Client: What is the target?

Consultant: It is a DUF6894 domain-containing protein from Microvirga, possibly just one domain of it. The site combines strand, helix and loop residues, with aromatic and aliphatic side chains bordered by acidic ones.

Client: The target sequence is: MRYYFHLVSDQTQFLDHTGLDIPDLATAKDEVQNTLAQLRRTMDDVEDWAGWRLEVVSSEGSLLCSVSLMATVH

Our starting nanobody, numbered sequentially, is: QVQLVETGGGSVQAGDSLTLSCAASERIIVYGALGWYRQVPGKEREPVAALRGNDGSTNYADSVEGRFTISRDNAKNTMYLRMSSLKPEDTAVYYCAATLLNERGDEYDYWGQGTQVTVSS

Co-folded model of the target and the binder:
């Protein structure tokens, strides 16, 4: 299936117009974690990402999952 | 840090075709703009082709329109410049460029080291 990985906030969007052909949603969630790691390595100020998330969207436009960029620390 | 590496340059004859590749180290370039530039020694670097991440649209310099095609393969994190009907005036060092989270086509954050294309008449 084709899944789209959008980087979004309430005010701003950077859309993935290409997507990836991958076998299932579980694999798509692994790709989300890979993308988060890449963003964190490339962007120095993670605290400015409050309210930002990666959204996995189907080819039909359905939101399948959403993962916050903000680190959760106890 | 995103790294860009150009390959595919070389020496060819006028009228030949050549495809340049730009491998990116990170897929997050999908959230930005991608471009190809070229530079002849002693002149300013000039834009050749651009691909906007926001809507996937392409733009070409007038001198290459109809002959060059920019594309990408996101599974391989690779951008391409397919060059056909090459002319001696296409001789230059070709650079790929990318920006993240910014769609302005003239303020690219990441650049490759360049690959030479030489077209003999």
């Amino acid at each position: 299936m084709r899944y789209y990985f959008h980087l979004v906030s309430d005010q701003t969007q950077f859309l993935d117009h290409t997507g990836l052909d991958i076998p299932d949603l579980a694999t798509a969630k692994d790709e989300v974690q890979n993308t988060l790691a890449q963003l964190r390595r490339t962007m120095d100020d993670v605290e400015d990402w409050a309210g930002w998330r990666l959204e996995v969207v189907s080819s039909e436009g359905s939101l399948l999952c959403s993962v916050s960029l903000m680190a959760t620390v106890h | 840090q995103v790294q860009l590496v150009e390959t595919g340059g070389g020496s060819v004859q006028a009228g030949d075709s050549l495809t340049l590749s730009c491998a990116a180290s990170e897929r997050i370039i999908v959230y930005g703009a991608l471009g190809w530039y070229r530079q002849v020694p002693g002149k300013e670097r000039e834009p050749v082709a651009a691909l906007r991440g926001n809507d996937g649209s392409t733009n070409y310099a007038d001198s290459v329109e109809g002959r060059f095609t920019i594309s990408r393969d996101n599974a391989k994190n690779t951008m391409y410049l397919r060059m056909s009907s090459l002319k001696p005036e296409d001789t230059a060092v070709y650079y790929c460029a990318a920006t993240l989270l910014n769609e302005r086509g003239d303020e690219y954050d990441y650049w490759g080291q360049g690959t030479q294309v030489t077209v003999s008449s």

How does it sit?

Consultant: All structures and binding outcomes here are computed, not measured. In CDR1, binder Arg27 forms a salt bridge with target Asp16, Ile28 lies against target Gln38, Leu39 and Thr42, and Tyr31 meets target Phe5, Leu7 and Phe14. In CDR3, binder Leu100 and Leu101 touch target Met43.

Client: Round one makes the CDR1 mutations R27M and Y31T. What happens?

Consultant: They are expected to hurt. Binder Arg27 loses the charge that pairs with target Asp16, and Tyr31 loses the ring that reaches target Phe5, Leu7 and Phe14. No reliable pose emerges, and either loss could be responsible.

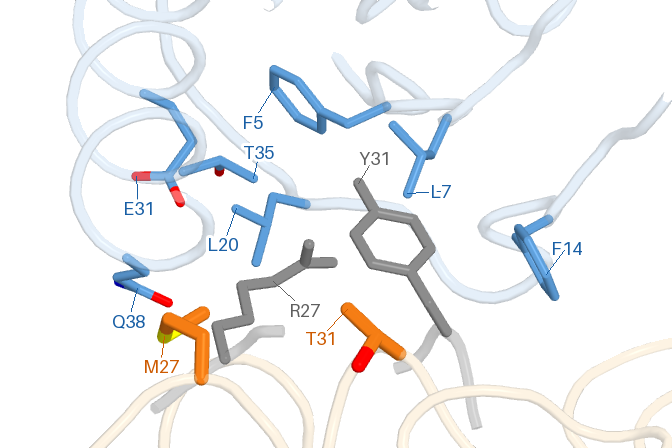
R27M and Y31T overlaid on the earlier pose near target Phe5, Phe14 and Leu20, with old side chains gray, new ones orange and target residues blue. Dashes in these pictures mark polar contacts in a single prediction; the discussion ignores those that don't recur across predictions.

Client: What about G32F in CDR1 with G53S in CDR2?

Consultant: Computed binding goes up, so this becomes the parent sequence. Binder Phe32 grazes target Thr42, where glycine made no lasting contact, and binder Tyr110 now rests against Thr42 too. Binder Ser53 keeps a faint contact with target His17 but drops Leu15. Replacing glycines may stiffen the loops, though neither mutation can take sole credit.

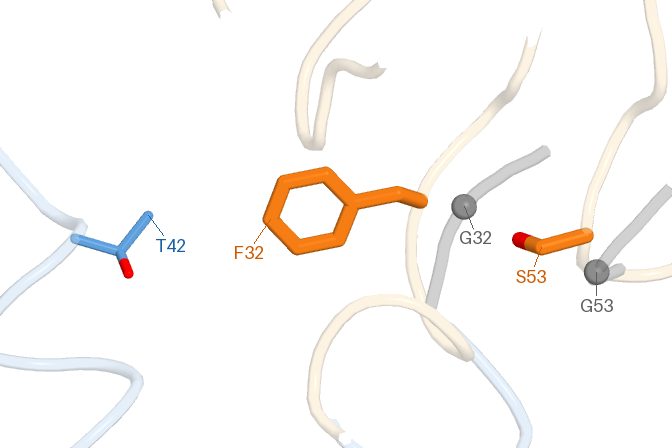
G32F and G53S, with target Thr42.

Client: And V30M in CDR1 with L100I in CDR3?

Consultant: The pair is predicted to stabilize the complex and is carried forward. Binder Met30 lies against target Asp16, which the shorter valine only brushed. Binder Ile100 keeps target Trp49 but gives up Leu7 and Phe14, while binder Ser53 picks up Phe14. With other contacts lost too, the gain has no clear single source.

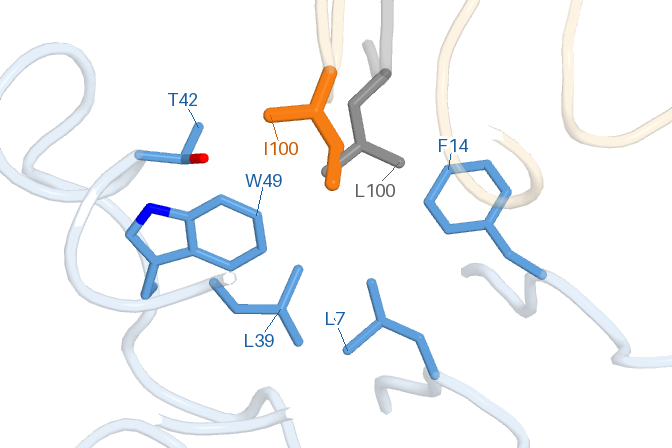
L100I among target Leu7, Phe14 and Trp49.

Client: How does M30H fare?

Consultant: Computed binding goes down sharply. Binder His30 only skims target Asp16 and Thr18, whereas methionine sits snugly against Asp16. A rigid, polar ring seems to fit here less well than an aliphatic chain.

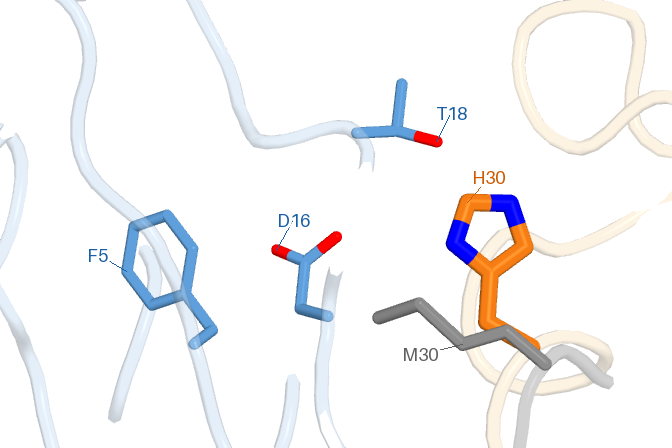
M30H beside target Asp16 and Thr18.

Client: What does Y31W do?

Consultant: It is predicted to impair binding severely. Binder Tyr31 hydrogen-bonds to the backbone of target Phe5 and nestles against Leu7 and Phe14, but tryptophan yields no dependable pose. Being aromatic is apparently not enough: the larger ring lacks the hydroxyl and may not fit.

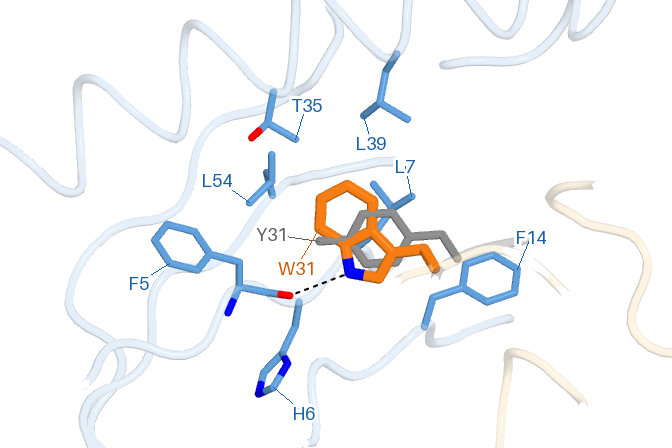
Y31W among target Phe5, Leu7 and Phe14.

Client: Suppose we combine Y31G with Y110P, in CDR3?

Consultant: That is expected to hurt badly, and the pose becomes uncertain. Glycine removes binder Tyr31's ring and hydrogen bond. Proline replaces binder Tyr110, which only grazes target Thr42, and could distort the backbone. Their shares cannot be separated.

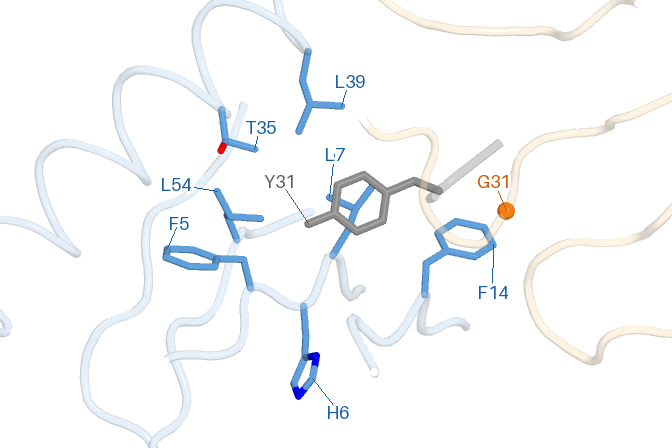
Y31G overlaid on the earlier pose, near target Phe5, Leu7 and Phe14.

Client: And Y31R with Y110Q?

Consultant: These are predicted to destabilize the complex greatly, with no trustworthy pose. Binder Arg31 would bring a charge to the hydrophobic patch around target Leu7 and Phe14, and binder Gln110 replaces the ring near target Thr42. Given round five, I suspect losing Tyr31 matters more.

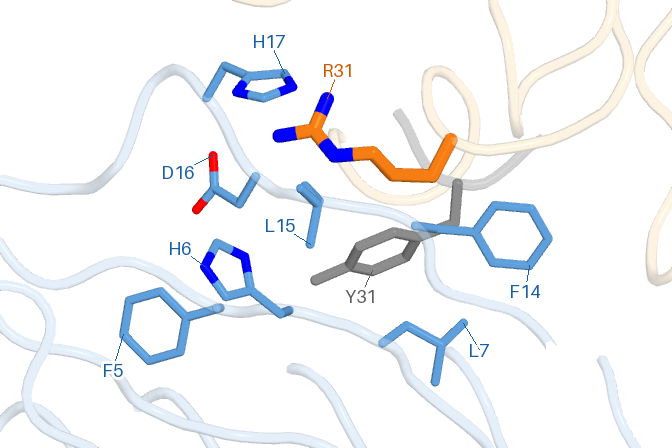
Y31R overlaid on the earlier pose, near target Phe5, Leu7 and Phe14.

Client: Round eight pairs F32H with N54D, in CDR2. What is the result?

Consultant: Computed binding goes down steeply. In the parent sequence, binder Phe32 brushes target Thr42 and binder Asn54 leans on target Phe14; the variant cannot be placed with confidence. A more polar ring or a charge beside Phe14 could each be to blame.

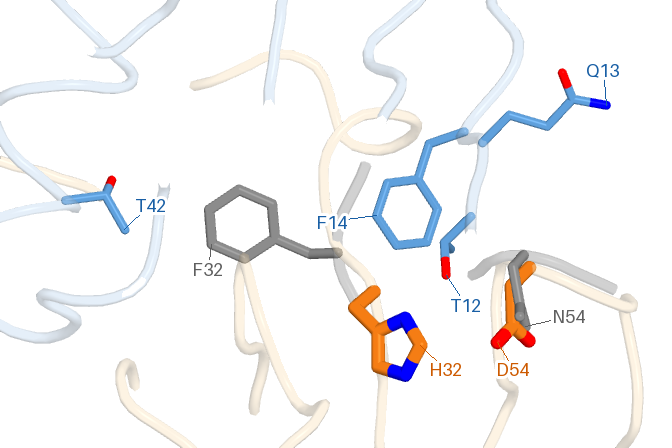
F32H and N54D overlaid on the earlier pose, with target Phe14 and Thr42.

Client: What about I100D?

Consultant: It is predicted to impair binding. Binder Ile100 rests on target Trp49, whereas aspartate only skims target Thr42, Met43 and Asp44. Binder Leu101 gains target Leu7, but that probably cannot offset trading a hydrophobic contact for a charge near another acid.

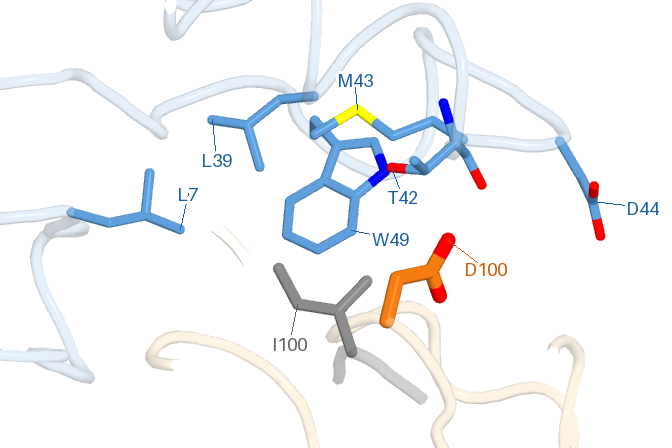
I100D near target Met43, Asp44 and Trp49.

Client: And I100L with Y110F?

Consultant: Computed binding is about level, so the parent sequence stays. Binder Leu100 touches target Trp49 as isoleucine does, and binder Phe110 sits closer against target Thr42 than tyrosine. Both conservative swaps seem tolerated.

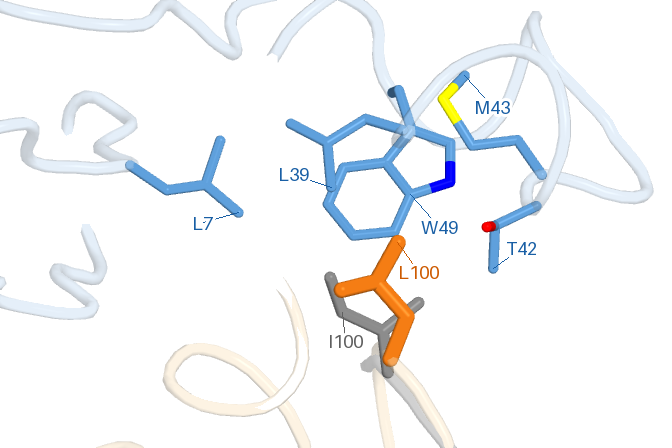
I100L near target Leu7, Met43 and Trp49.

Client: How about M30I with Y110W?

Consultant: They are expected to make little difference and are not kept. Binder Ile30 preserves the contact with target Asp16, and binder Trp110 meets target Thr42 more fully. Binder Tyr31 also gains packing on target Phe5, a reminder that extra contacts need not improve a prediction.

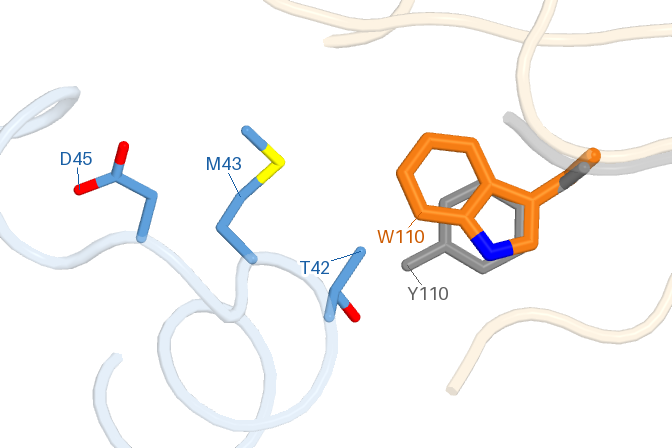
Y110W near target Thr42, Met43 and Asp45.

Client: What comes of F32G with S53I?

Consultant: They are predicted to destabilize the complex markedly. Binder positions 32 and 53 lose target Thr42 and Phe14, respectively, and the nanobody shifts. Its Arg27 switches from target Asp16 to Glu31, and its Ile28 no longer lies against target Gln38 and Leu39. The mutated positions may help hold CDR1 in place.

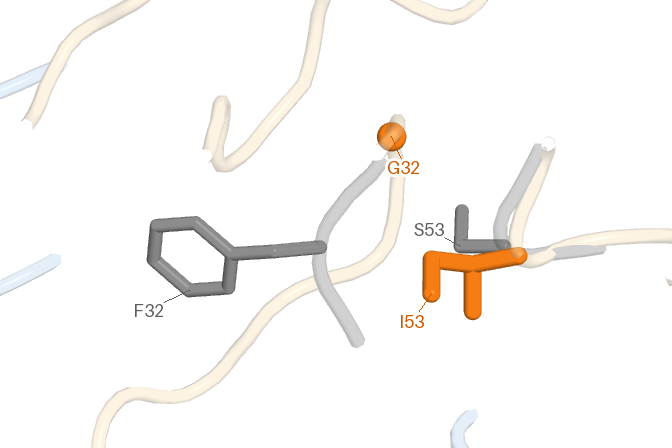
F32G and S53I, with the old binder overlaid on the new pose and no target residue close enough to draw.

Client: And L101F, in CDR3?

Consultant: Computed binding is essentially unchanged, so leucine stays. Binder Phe101 keeps leucine's contacts with target Trp49 and Trp52 and adds Phe14. This aromatic patch seems to accept either hydrophobic side chain.

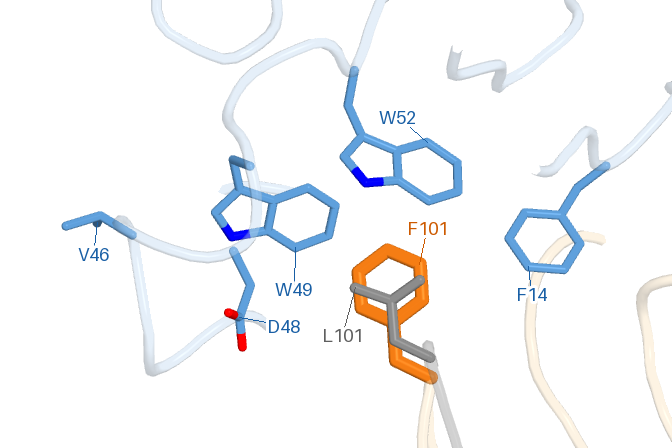
L101F among target Phe14, Trp49 and Trp52.

Client: What does Y110I do?

Consultant: It is predicted to improve binding and joins the parent sequence. Binder Ile110 settles against target Thr42, which tyrosine only grazed, and binder Arg104 gains a salt bridge with target Asp48. Phenylalanine and tryptophan also reach Thr42 without a gain in their paired rounds, so the compact side chain may help by letting CDR3 seat better.

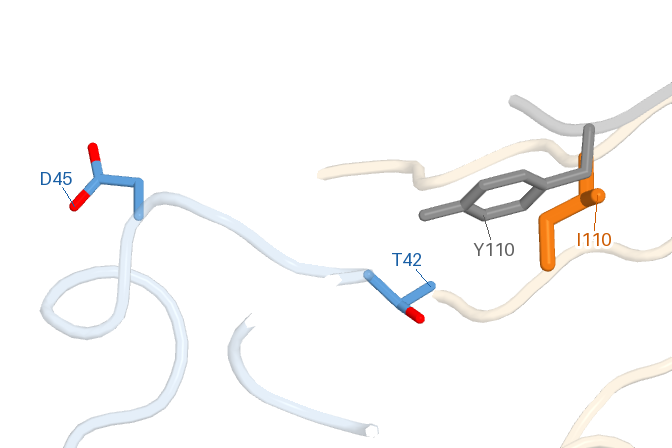
Y110I near target Thr42 and Asp45.

Client: And I100V?

Consultant: It is expected to hurt a great deal. In the current parent sequence, binder Ile100 touches target Phe14 and Trp49, but valine gives no convincing pose. One carbon shorter, it may lack the reach of isoleucine or leucine, though the contacts do not explain so large a drop.

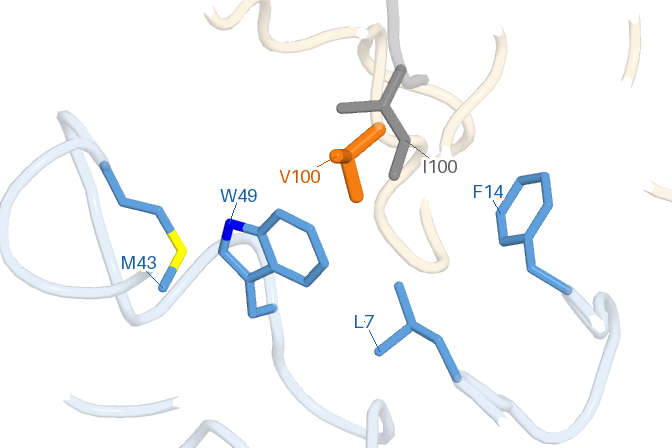
I100V near target Phe14 and Trp49.

Client: What about F32S with Y108F, in CDR3?

Consultant: Computed binding goes down heavily. Binder Phe32 lies against target Thr42, while binder Tyr108 covers target Met43 and Trp49 and hydrogen-bonds to Asp48. Neither replacement holds a contact. Binder Ile100 also loses Trp49, and the Arg104 salt bridge breaks. The missing ring, the missing hydroxyl or both could be the cause.

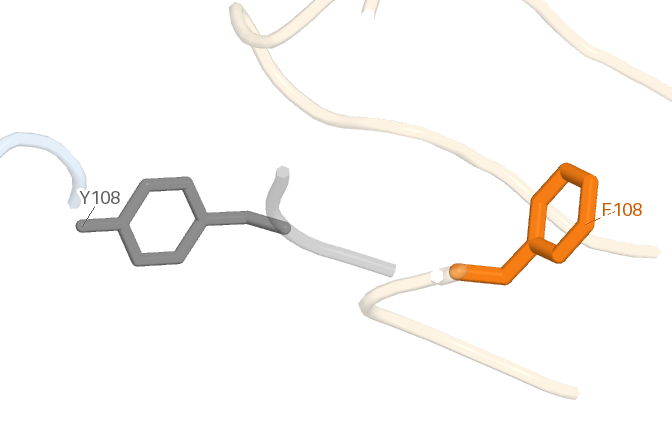
Y108F, with the old binder overlaid on the new pose and no target residue close enough to draw.

Client: Which design comes out best?

Consultant: The one from round fourteen, carrying V30M, G32F, G53S, L100I and Y110I. It is predicted to bind far better than the start, with moderate confidence in its interface.

Its sequence is: QVQLVETGGGSVQAGDSLTLSCAASERIIMYFALGWYRQVPGKEREPVAALRSNDGSTNYADSVEGRFTISRDNAKNTMYLRMSSLKPEDTAVYYCAATILNERGDEYDIWGQGTQVTVSS

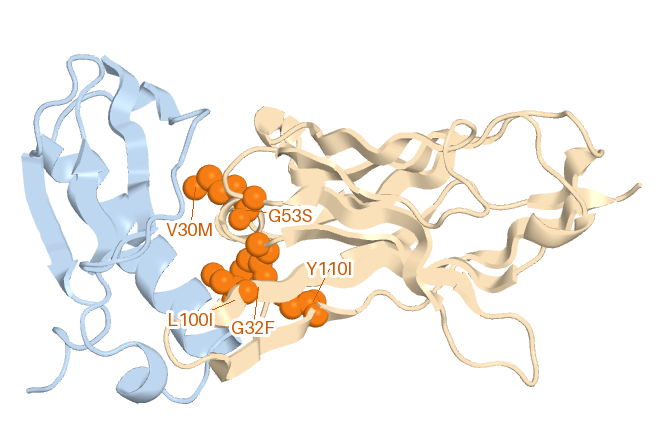
The final complex, with the target pale blue, the binder pale orange and side chains that differ from the start as orange spheres.

Client: So what does this target want from a binder?

Consultant: The predictions favor hydrophobic contacts edged with polar ones. In the binder's CDR1, they favor Tyr31 against target Phe5, Leu7 and Phe14, with Arg27 and an aliphatic residue at 30 by target Asp16, and Ile28 on target Gln38 and Leu39. In CDR3, they favor isoleucine or leucine at 100 against target Trp49, and isoleucine at 110 against target Thr42. The best model also has binder Arg104 and Tyr108 engaging target Asp48, and binder Glu103 hydrogen-bonding to target Ser9 and Thr12.

They disfavor replacing binder Tyr31, histidine at 30, and aspartate or valine at 100. Binder Phe32 also looks worth keeping, although it only ever changes alongside another mutation.